Reshaping a nanobody against an isochorismatase-like protein

A phenylalanine sits on a loop of our target, and side chains from the starting nanobody gather around its ring. The target is a bacterial isochorismatase-like domain-containing protein. Every structure and binding outcome here is a computer prediction, and none is measured.

The target sequence: MTPANAAIVLVDHQPGVLAMASSLPAKTITTNTAVLAKLGEELGIPLVITSTRENLDFLGTNFVEIQKAAPKAYASRIKRAGTLNAFDDKAFVSAVKNTGRPNLIMAGLITDVCLFHSVSSAIKAGYKVYVVADASGSTTTLADAVTYDRMRDMGAIITTTFGVLFELYPNLAIPAGQKAEGIASGAFAQ

The starting nanobody: QVQLVESGGGLVQAGGSLRLSCAASGSTFRLILMGWYRQAPGKQRELVAAIFSSGKTLYADSVKGRFTISRGNAKNTVYLQMNSLSVEDTAVYYCAAVEFEIDLRRGKMTFTIYWGQGTQVTVSS

Co-folded model of the target and the binder:
Amino acid sequence: MTPANAAIVLVDHQPGVLAMASSLPAKTITTNTAVLAKLGEELGIPLVITSTRENLDFLGTNFVEIQKAAPKAYASRIKRAGTLNAFDDKAFVSAVKNTGRPNLIMAGLITDVCLFHSVSSAIKAGYKVYVVADASGSTTTLADAVTYDRMRDMGAIITTTFGVLFELYPNLAIPAGQKAEGIASGAFAQ
Amino acid sequence: QVQLVESGGGLVQAGGSLRLSCAASGSTFRLILMGWYRQAPGKQRELVAAIFSSGKTLYADSVKGRFTISRGNAKNTVYLQMNSLSVEDTAVYYCAAVEFEIDLRRGKMTFTIYWGQGTQVTVSS
């Protein structure tokens, strides 16, 4: 995948959903999700953000790290009323289609529920899917491991935040690579 | 069905403390969180604090540092320790429990909120 042929899709990164995701430290998930959001907002990779059931105050909207990292994409987020599979929401499907990108970099909460079903549908729709494991999570590490195996069997590539960042921007000597390195350095300082 | 029984409300002077408790009974195995909401006269009911089955907690900004939610040994009881109370904390406090289900037929997530009867907290100046 390249900066010209990929889009970023963030599924249900909300405080109440994160509180159910014990498989990784919450700080790991929020820091890495912010890196992905910054790649979209600051480096121009199309970024689709979605949330579920924002009317439930114990879930909240997308957590503050996303709001700060990608204010434009956050303002345009797809607020789903309760569809478990994001691809069952017509506005979400349209937003992903409108990126015009055949490669999807996907992360979400929780891994074996909304993320799994969304990844499954994306593959069936003909997208090449890269799943960012350290910006995702579920109730247990076993749930993550089993689900990532299933996603790989379906043709997804399981990767990491920094794996994505440096695959997209391998040349750190040019301005885009220097900006990507700056985003990574900021995440290390946390 | 889940039934919630609150206790521990009352009258307290500003700067004082109260501890609320809530016990859940019935079919509690699908509960993903328990928590506390409050409703002051003429205002909408607002989330105060929640504790998830994972042990993670959420607090309203207005109560952070003053209120602490915790779970009892039986895990079907939650407590709200309220310190440094002010007149703005005067409200009816409701225990809440949230049940989570996946509706496979519709492909949707369903959240059901159960409410306690409410307990009055009054903070005098």
């Amino acid at each position: 995948m390249t900066p010209a042929n990929a889009a970023i899709v963030l599924v249900d990164h909300q405080p109440g959903v994160l509180a159910m995701a014990s498989s990784l430290p919450a700080k790991t998930i929020t820091t890495n999700t912010a890196v992905l959001a910054k790649l979209g907002e600051e480096l121009g990779i199309p970024l689709v953000i979605t949330s579920t059931r924002e009317n439930l105050d114990f879930l909240g909207t997308n957590f503050v790290e996303i709001q700060k990292a990608a204010p434009k994409a956050y303002a345009s987020r797809i607020k789903r009323a309760g569809t478990l599979n994001a691809f069952d929401d017509k506005a979400f499907v349209s937003a992903v289609k409108n990126t015009g990108r055949p490669n999807l970099i996907m992360a979400g909460l929780i891994t074996d529920v909304c993320l799994f079903h969304s990844v499954s549908s994306a593959i069936k729709a003909g997208y090449k899917v890269y799943v960012v494991a350290d910006a995702s999570g579920s109730t247990t590490t076993l749930a993550d491991a089993v689900t990532y195996d299933r996603m790989r069997d379906m043709g997804a590539i399981i990767t990491t935040t920094f794996g994505v960042l440096f695959e997209l921007y391998p040349n750190l000597a040019i301005p885009a690579g220097q900006k990507a390195e700056g985003i990574a350095s900021g995440a290390f300082a946390q | 069905q889940v039934q919630l029984v609150e206790s521990g409300g009352g009258l307290v002077q500003a700067g004082g403390s109260l501890r609320l408790s809530c016990a859940a009974s019935g079919s509690t195995f699908r509960l993903i969180l328990m928590g506390w909401y409050r409703q002051a006269p003429g205002k909408q009911r607002e989330l105060v604090a929640a504790i998830f089955s994972s042990g993670k907690t959420l607090y309203a900004d207005s109560v952070k540092g003053r209120f602490t939610i915790s779970r009892g040994n039986a895990k079907n009881t939650v407590y709200l320790q309220m310190n440094s109370l002010s007149v703005e904390d005067t409200a009816v406090y409701y225990c809440a429990a949230v049940e989570f289900e996946i509706d496979l037929r519709r492909g949707k997530m369903t959240f059901t909120i159960y409410w306690g009867q409410g307990t009055q907290v009054t903070v005098s100046s």

Numbering runs sequentially along each chain, not by an antibody scheme. Our phenylalanine is target F58, and it meets all three binding loops of the nanobody: L33 in CDR1, L58 in CDR2, and V98, F111 and I113 in CDR3. Every replacement is in the binder, and each mutant is built on, and compared with, the best design so far.

What happens with F52R and K108H? F52, in CDR2, lies against target G16, A19 and M20, while K108, in CDR3, touches target G82.

Prediction: computed binding goes down sharply, and no reliable pose emerges. A charged arginine probably suits this nonpolar helical patch poorly, though the histidine may share the blame.

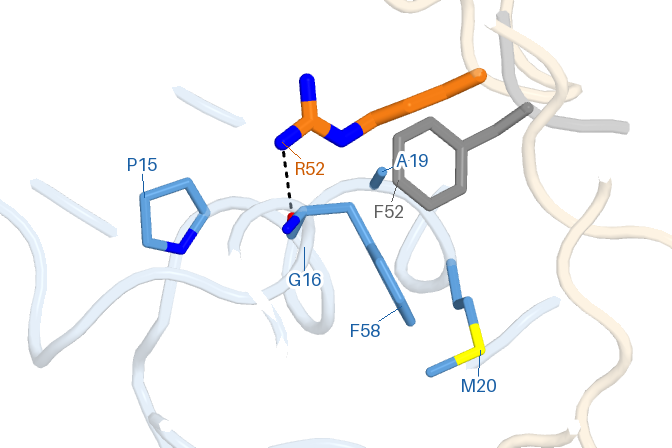
F52R near target P15, G16, A19, M20 and F58, with the old side chain gray, the new one orange and target residues blue. These views use one predicted model apiece and draw its polar contacts as dashes; some don't hold up in repeat predictions, and the text doesn't count them.

What about L33S with G107Y? L33 touches target F58, and G107, in CDR3, hydrogen-bonds backbone to backbone with target L84.

Prediction: the pair is expected to hurt. The pose shifts, S33 only grazes target F58, Y107 has no stable partner, and binder S54 loses its hydrogen bond to target A19. New contacts elsewhere apparently cannot compensate.

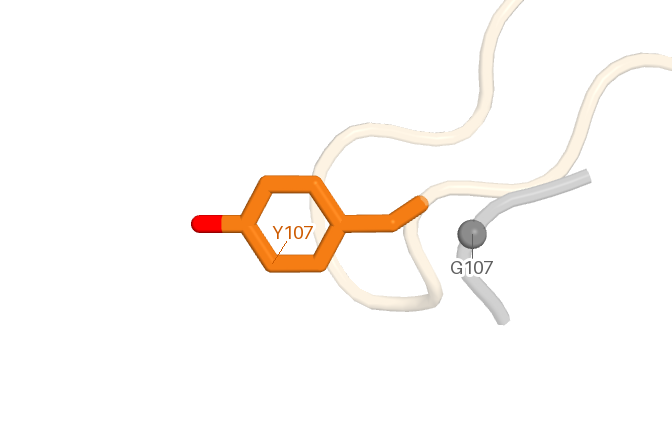
G107Y, with the old binder laid onto the new pose.

How do S54T and I113P fare? S54, in CDR2, hydrogen-bonds to the backbone of target A19, and I113 rests against target F58.

Prediction: computed binding hardly moves, so we keep the starting design. T54 retains the bond and touches target M20, binder K56 bonds to the backbone of target A21, and P113 lets go of the target. Small gains and losses may cancel.

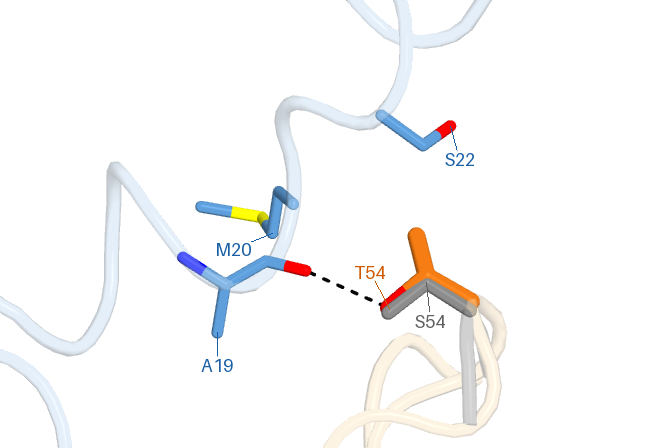
S54T beside target A19, M20 and S22.

Suppose we combine F52L and F111Y? F52 covers the target helix at G16, A19 and M20, while F111 nestles among target R53, L56, F58 and L59.

Prediction: a large predicted loss, with no dependable pose to inspect. Leucine may cover the helix less well than a flat ring, but this mutant cannot separate the two replacements.

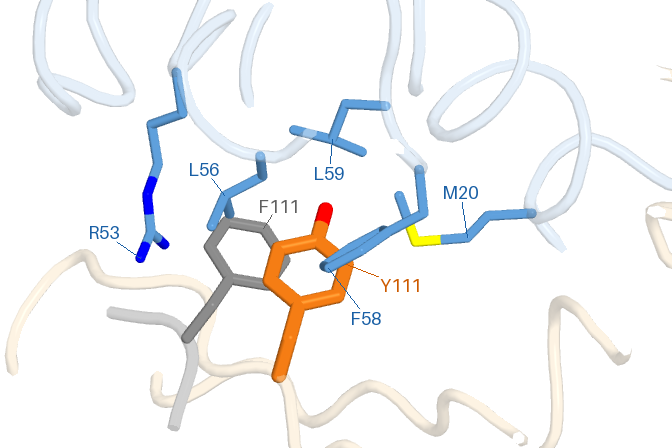
F111Y with target M20, R53, L56, F58 and L59.

What do L58M and K108L do? Binder L58 touches target F58, and K108 lies against target G82.

Prediction: computed binding goes up, and both replacements are carried forward. M58 reaches target P15 as well as F58, and L108 settles against target T83. Flexible methionine may bridge the target's helix and loop, while leucine offers a nonpolar surface. Either could supply the gain.

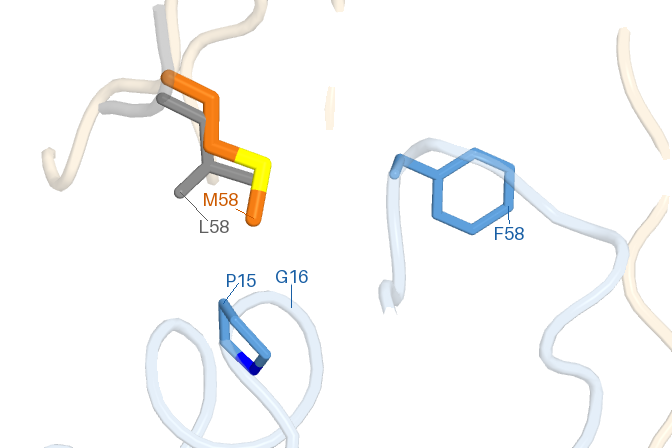
L58M beside target P15, G16 and F58.

What follows from K56R with M58L? In the best design so far, K56 of CDR2 touches target A19 and bonds to the backbone of target L18, while M58 spans target P15 and F58.

Prediction: computed binding goes down. R56 bonds to the target backbone at L18, A21 and L24, but the restored leucine only skims its neighbors. This hints that the methionine matters, and that extra hydrogen bonds need not repay lost packing.

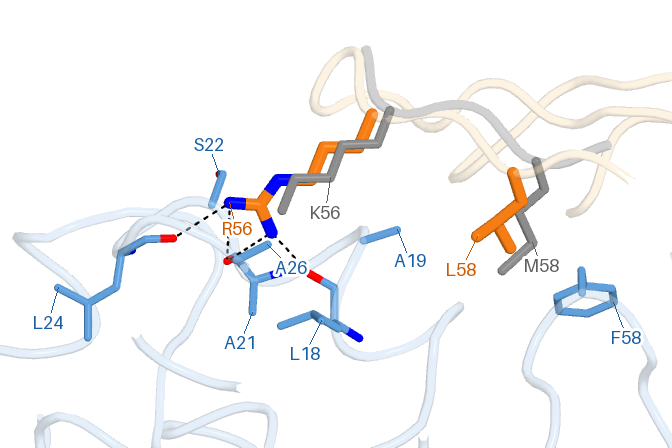
K56R and M58L with target L18, A19, A21, S22, L24, A26 and F58.

Where do M109L and F111Y take us? M109, in CDR3, fits against target T52, L84 and C114, its backbone bonding to target R53 and G82. F111 now touches target L56, F58 and L59.

Prediction: computed binding holds steady, and neither is kept. L109 preserves the backbone bonds but loses target T52 and C114, while Y111 adds target R53. Tyrosine seems tolerated, which casts suspicion on F52L in the earlier pairing.

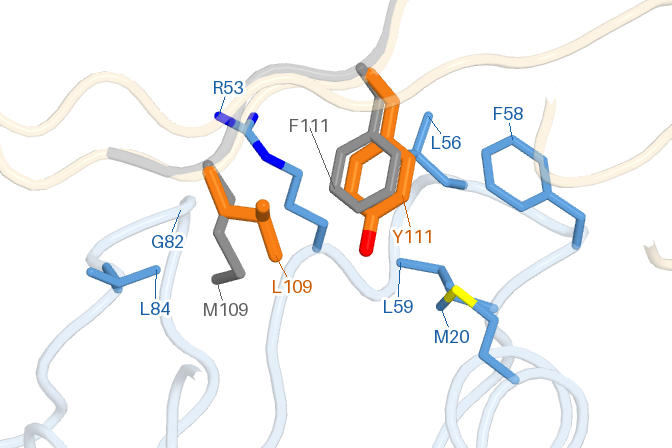
M109L and F111Y with target M20, R53, L56, F58, L59, G82 and L84.

What would you expect of L33G and T110V? L33 leans on target F58, and T110, in CDR3, just brushes target R53.

Prediction: this mutant is expected to hurt badly. Neither new residue keeps a stable contact, binder S54 and K56 lose their grip on target A19, and binder I102 leaves target L84. Similar losses accompany L33S, so the leucine may help seat the whole nanobody.

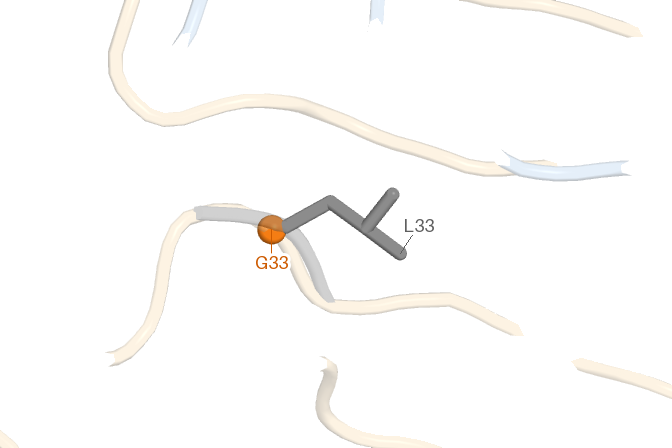
L33G, with the old binder laid onto the new pose.

And if we make M58E and M109Q? M58 touches target P15 and F58, and M109 sits among target T52, L84 and C114.

Prediction: computed binding falls steeply. E58 loses target F58 and scarcely reaches target P15, while Q109 keeps its backbone bonds and hydrogen-bonds to target T52. Polar groups pay to shed their water, and these largely nonpolar surroundings probably return too little.

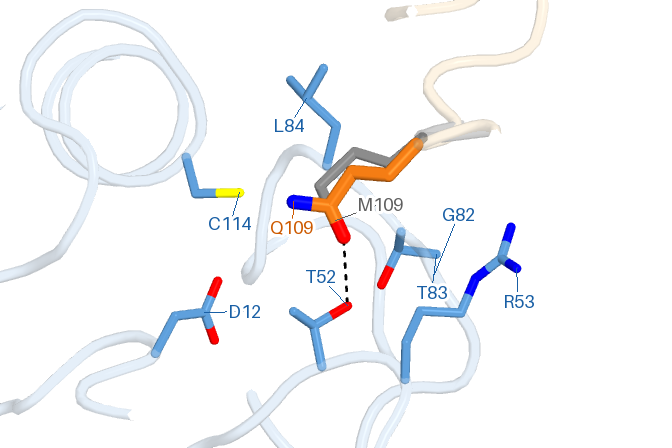
M109Q with target D12, T52, R53, G82, T83, L84 and C114.

What if M109Q comes with V98L instead? V98 touches target F58, and M109 again starts against target T52, L84 and C114.

Prediction: a large predicted loss, without a trustworthy pose. Glutamine is common to this mutant and the previous one, making it a suspect, although the larger leucine could also crowd target F58.

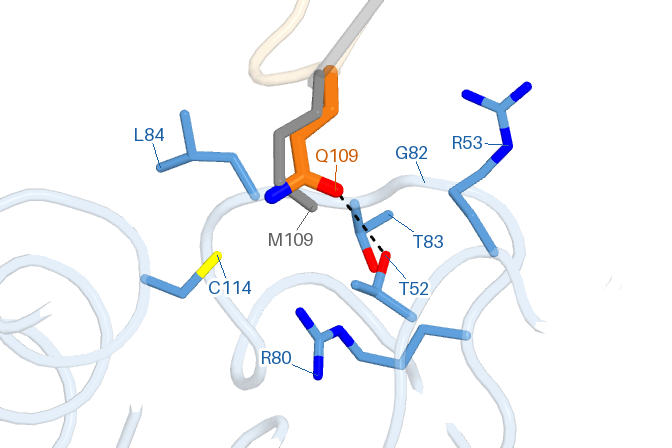
M109Q with target T52, R53, R80, G82, T83, L84 and C114.

How does the interface respond to L33I and M58Y? Both old residues touch target F58, and M58 also meets target P15.

Prediction: computed binding goes far down. I33 still touches target F58, but Y58 makes no lasting contact. A rigid ring may not fit where methionine bends, and isoleucine's different branching may carry its own cost.

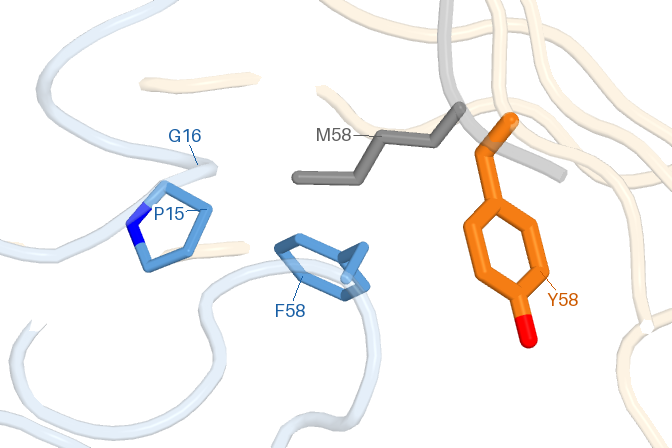
M58Y near target P15, G16 and F58.

What comes of I32M with G107R? I32, in CDR1, touches target M20 in the best design so far, and G107 shares a backbone bond with target L84.

Prediction: computed binding is essentially unchanged, and the pair is set aside. M32 adds target F58, and R107 keeps the backbone bond while forming a salt bridge with target D88. The contacts do not explain why no gain follows.

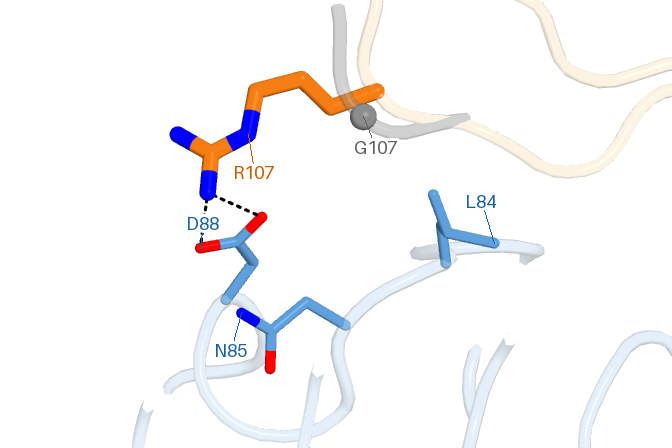
G107R with target L84, N85 and D88.

What about F52L together with F111N? F52 lies over target G16, A19 and M20, and F111 against target L56, F58 and L59.

Prediction: the pair is expected to hurt greatly, and the nanobody cannot be placed with confidence. Removing both rings probably strips packing from the target's helix and loop at once.

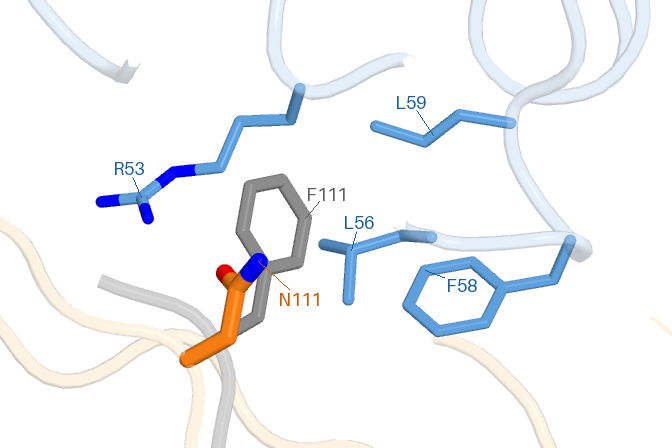
F111N, laid onto the earlier design's pose, with target R53, L56, F58 and L59.

How would F52T and L104D do? F52 contacts target G16, A19 and M20, whereas L104, in CDR3, only grazes target H117.

Prediction: a heavy predicted loss. Binder T52 retains only target A19, D104 has no stable partner, and binder M58 slips off target P15. Every mutant that replaces F52 has fared badly, suggesting that its broad ring is needed, though it is never changed alone.

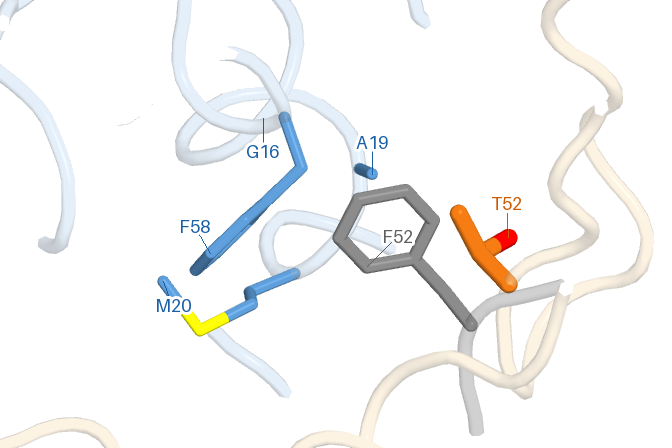
F52T with target G16, A19, M20 and F58.

Suppose we pair T110I with F111Y? T110 lightly brushes target R53, and F111 touches target L56, F58 and L59.

Prediction: a predicted gain, and both join the best design so far. Y111 adds contact with target R53, which I110 still only brushes. Since F111Y with M109L brings no change, either isoleucine contributes here, perhaps by steadying CDR3, or M109L masks a benefit of tyrosine.

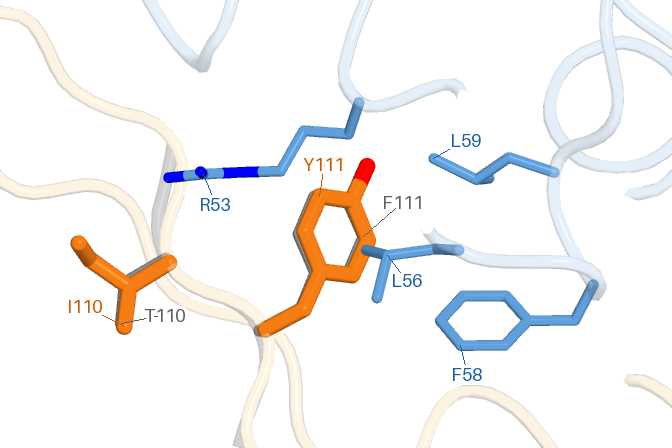
F111Y and T110I with target R53, L56, F58 and L59.

What do you make of I32Y with G107R? I32 rests on target M20, and G107 bonds to the backbone of target L84.

Prediction: the pair is expected to help, and both are kept. Y32 hydrogen-bonds to the backbone of target G16 and touches target M20, F58 and L59. R107 adds the salt bridge to target D88, while binder K56 loses a bond to target A21. The same bridge brings no gain alongside M32, so tyrosine is the likelier contributor, although that comparison involves an earlier design.

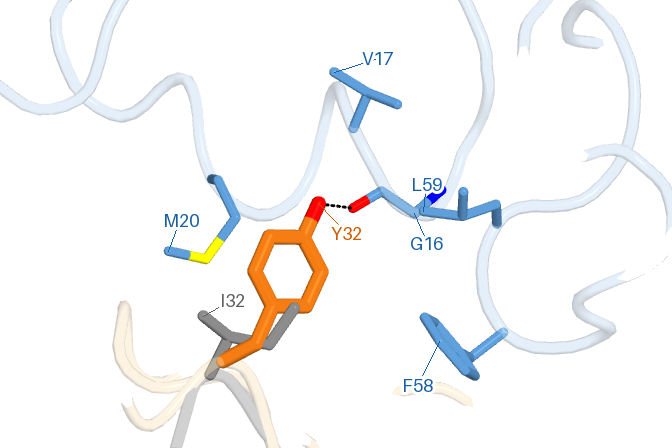
I32Y among target G16, V17, M20, F58 and L59.

What happens with L33I and R107M? L33 touches target F58, while R107 bonds to the backbone of target L84 and pairs with target D88.

Prediction: computed binding drops sharply. M107 keeps the backbone bond and meets target H117, but the salt bridge is gone. I33 still touches target F58, yet neighboring Y32 loses its bond to target G16 and its contacts with target F58 and L59. Isoleucine may disturb CDR1, and the lost charge may add to the damage.

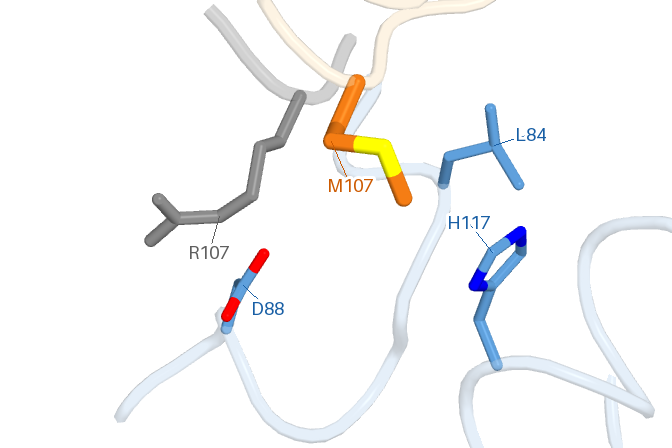
R107M with target L84, D88 and H117.

How do T28F and F100L fare? Neither T28, in CDR1, nor F100, in CDR3, is in lasting contact with the target.

Prediction: computed binding stays level, and neither is adopted. The new residues also remain off the target, which probably explains the result, and binder M109 merely trades target T52 for V113.

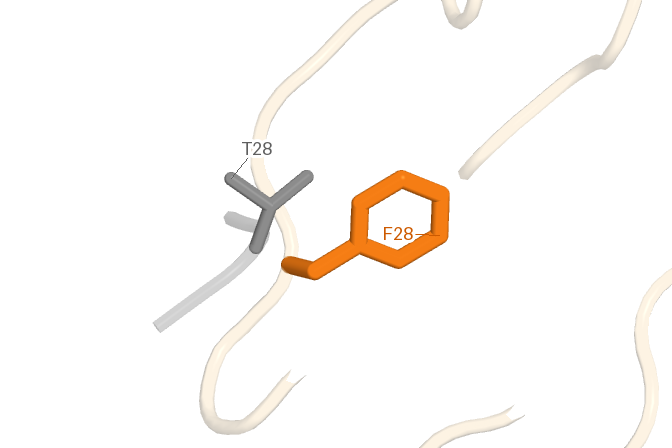
T28F in the binder's CDR1.

The best design overall carries I32Y, L58M, G107R, K108L, T110I and F111Y. Its predicted binding is far better than that of the starting nanobody, and its interface is modelled with confidence.

Its sequence: QVQLVESGGGLVQAGGSLRLSCAASGSTFRLYLMGWYRQAPGKQRELVAAIFSSGKTMYADSVKGRFTISRGNAKNTVYLQMNSLSVEDTAVYYCAAVEFEIDLRRRLMIYTIYWGQGTQVTVSS

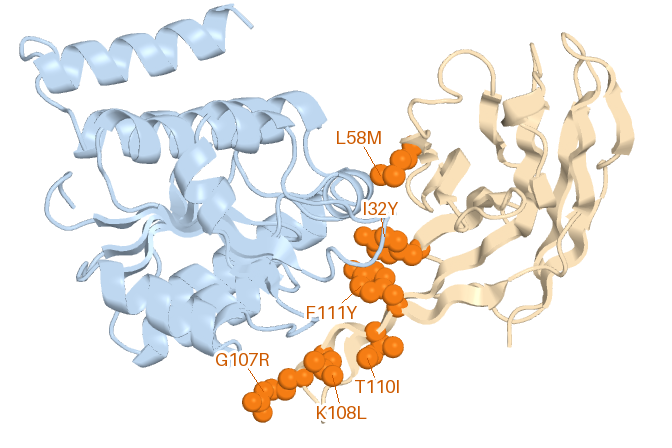
The final complex, with the target pale blue, the binder pale orange and side chains that differ from the start as orange spheres.

So what does this target want? The predictions favor a nonpolar collar around target F58, formed by binder L33, L47, M58, V98 and I113 together with the rings of Y32 and Y111. Beside it, framework Y37 hydrogen-bonds to target D57. Along the target helix from P15 to M20, they favor phenylalanine at binder position 52, flexible methionine at 58, and a tyrosine at 32 that both packs and bonds to the backbone. In CDR3, they favor keeping the backbone bonds of positions 107 and 109, with a nonpolar side chain such as methionine at 109, arginine at 107 facing target D88, and possibly nonpolar residues at 108 and 110.

The predictions argue against shrinking or rebranching binder L33, removing the rings at 52 and 111, putting glutamate or tyrosine at 58, and putting glutamine at 109. Because the replacements come in pairs, each of these preferences remains an inference. Taken together, they favor preserving the nonpolar fit first, and adding hydrogen bonds or charges only where that fit survives.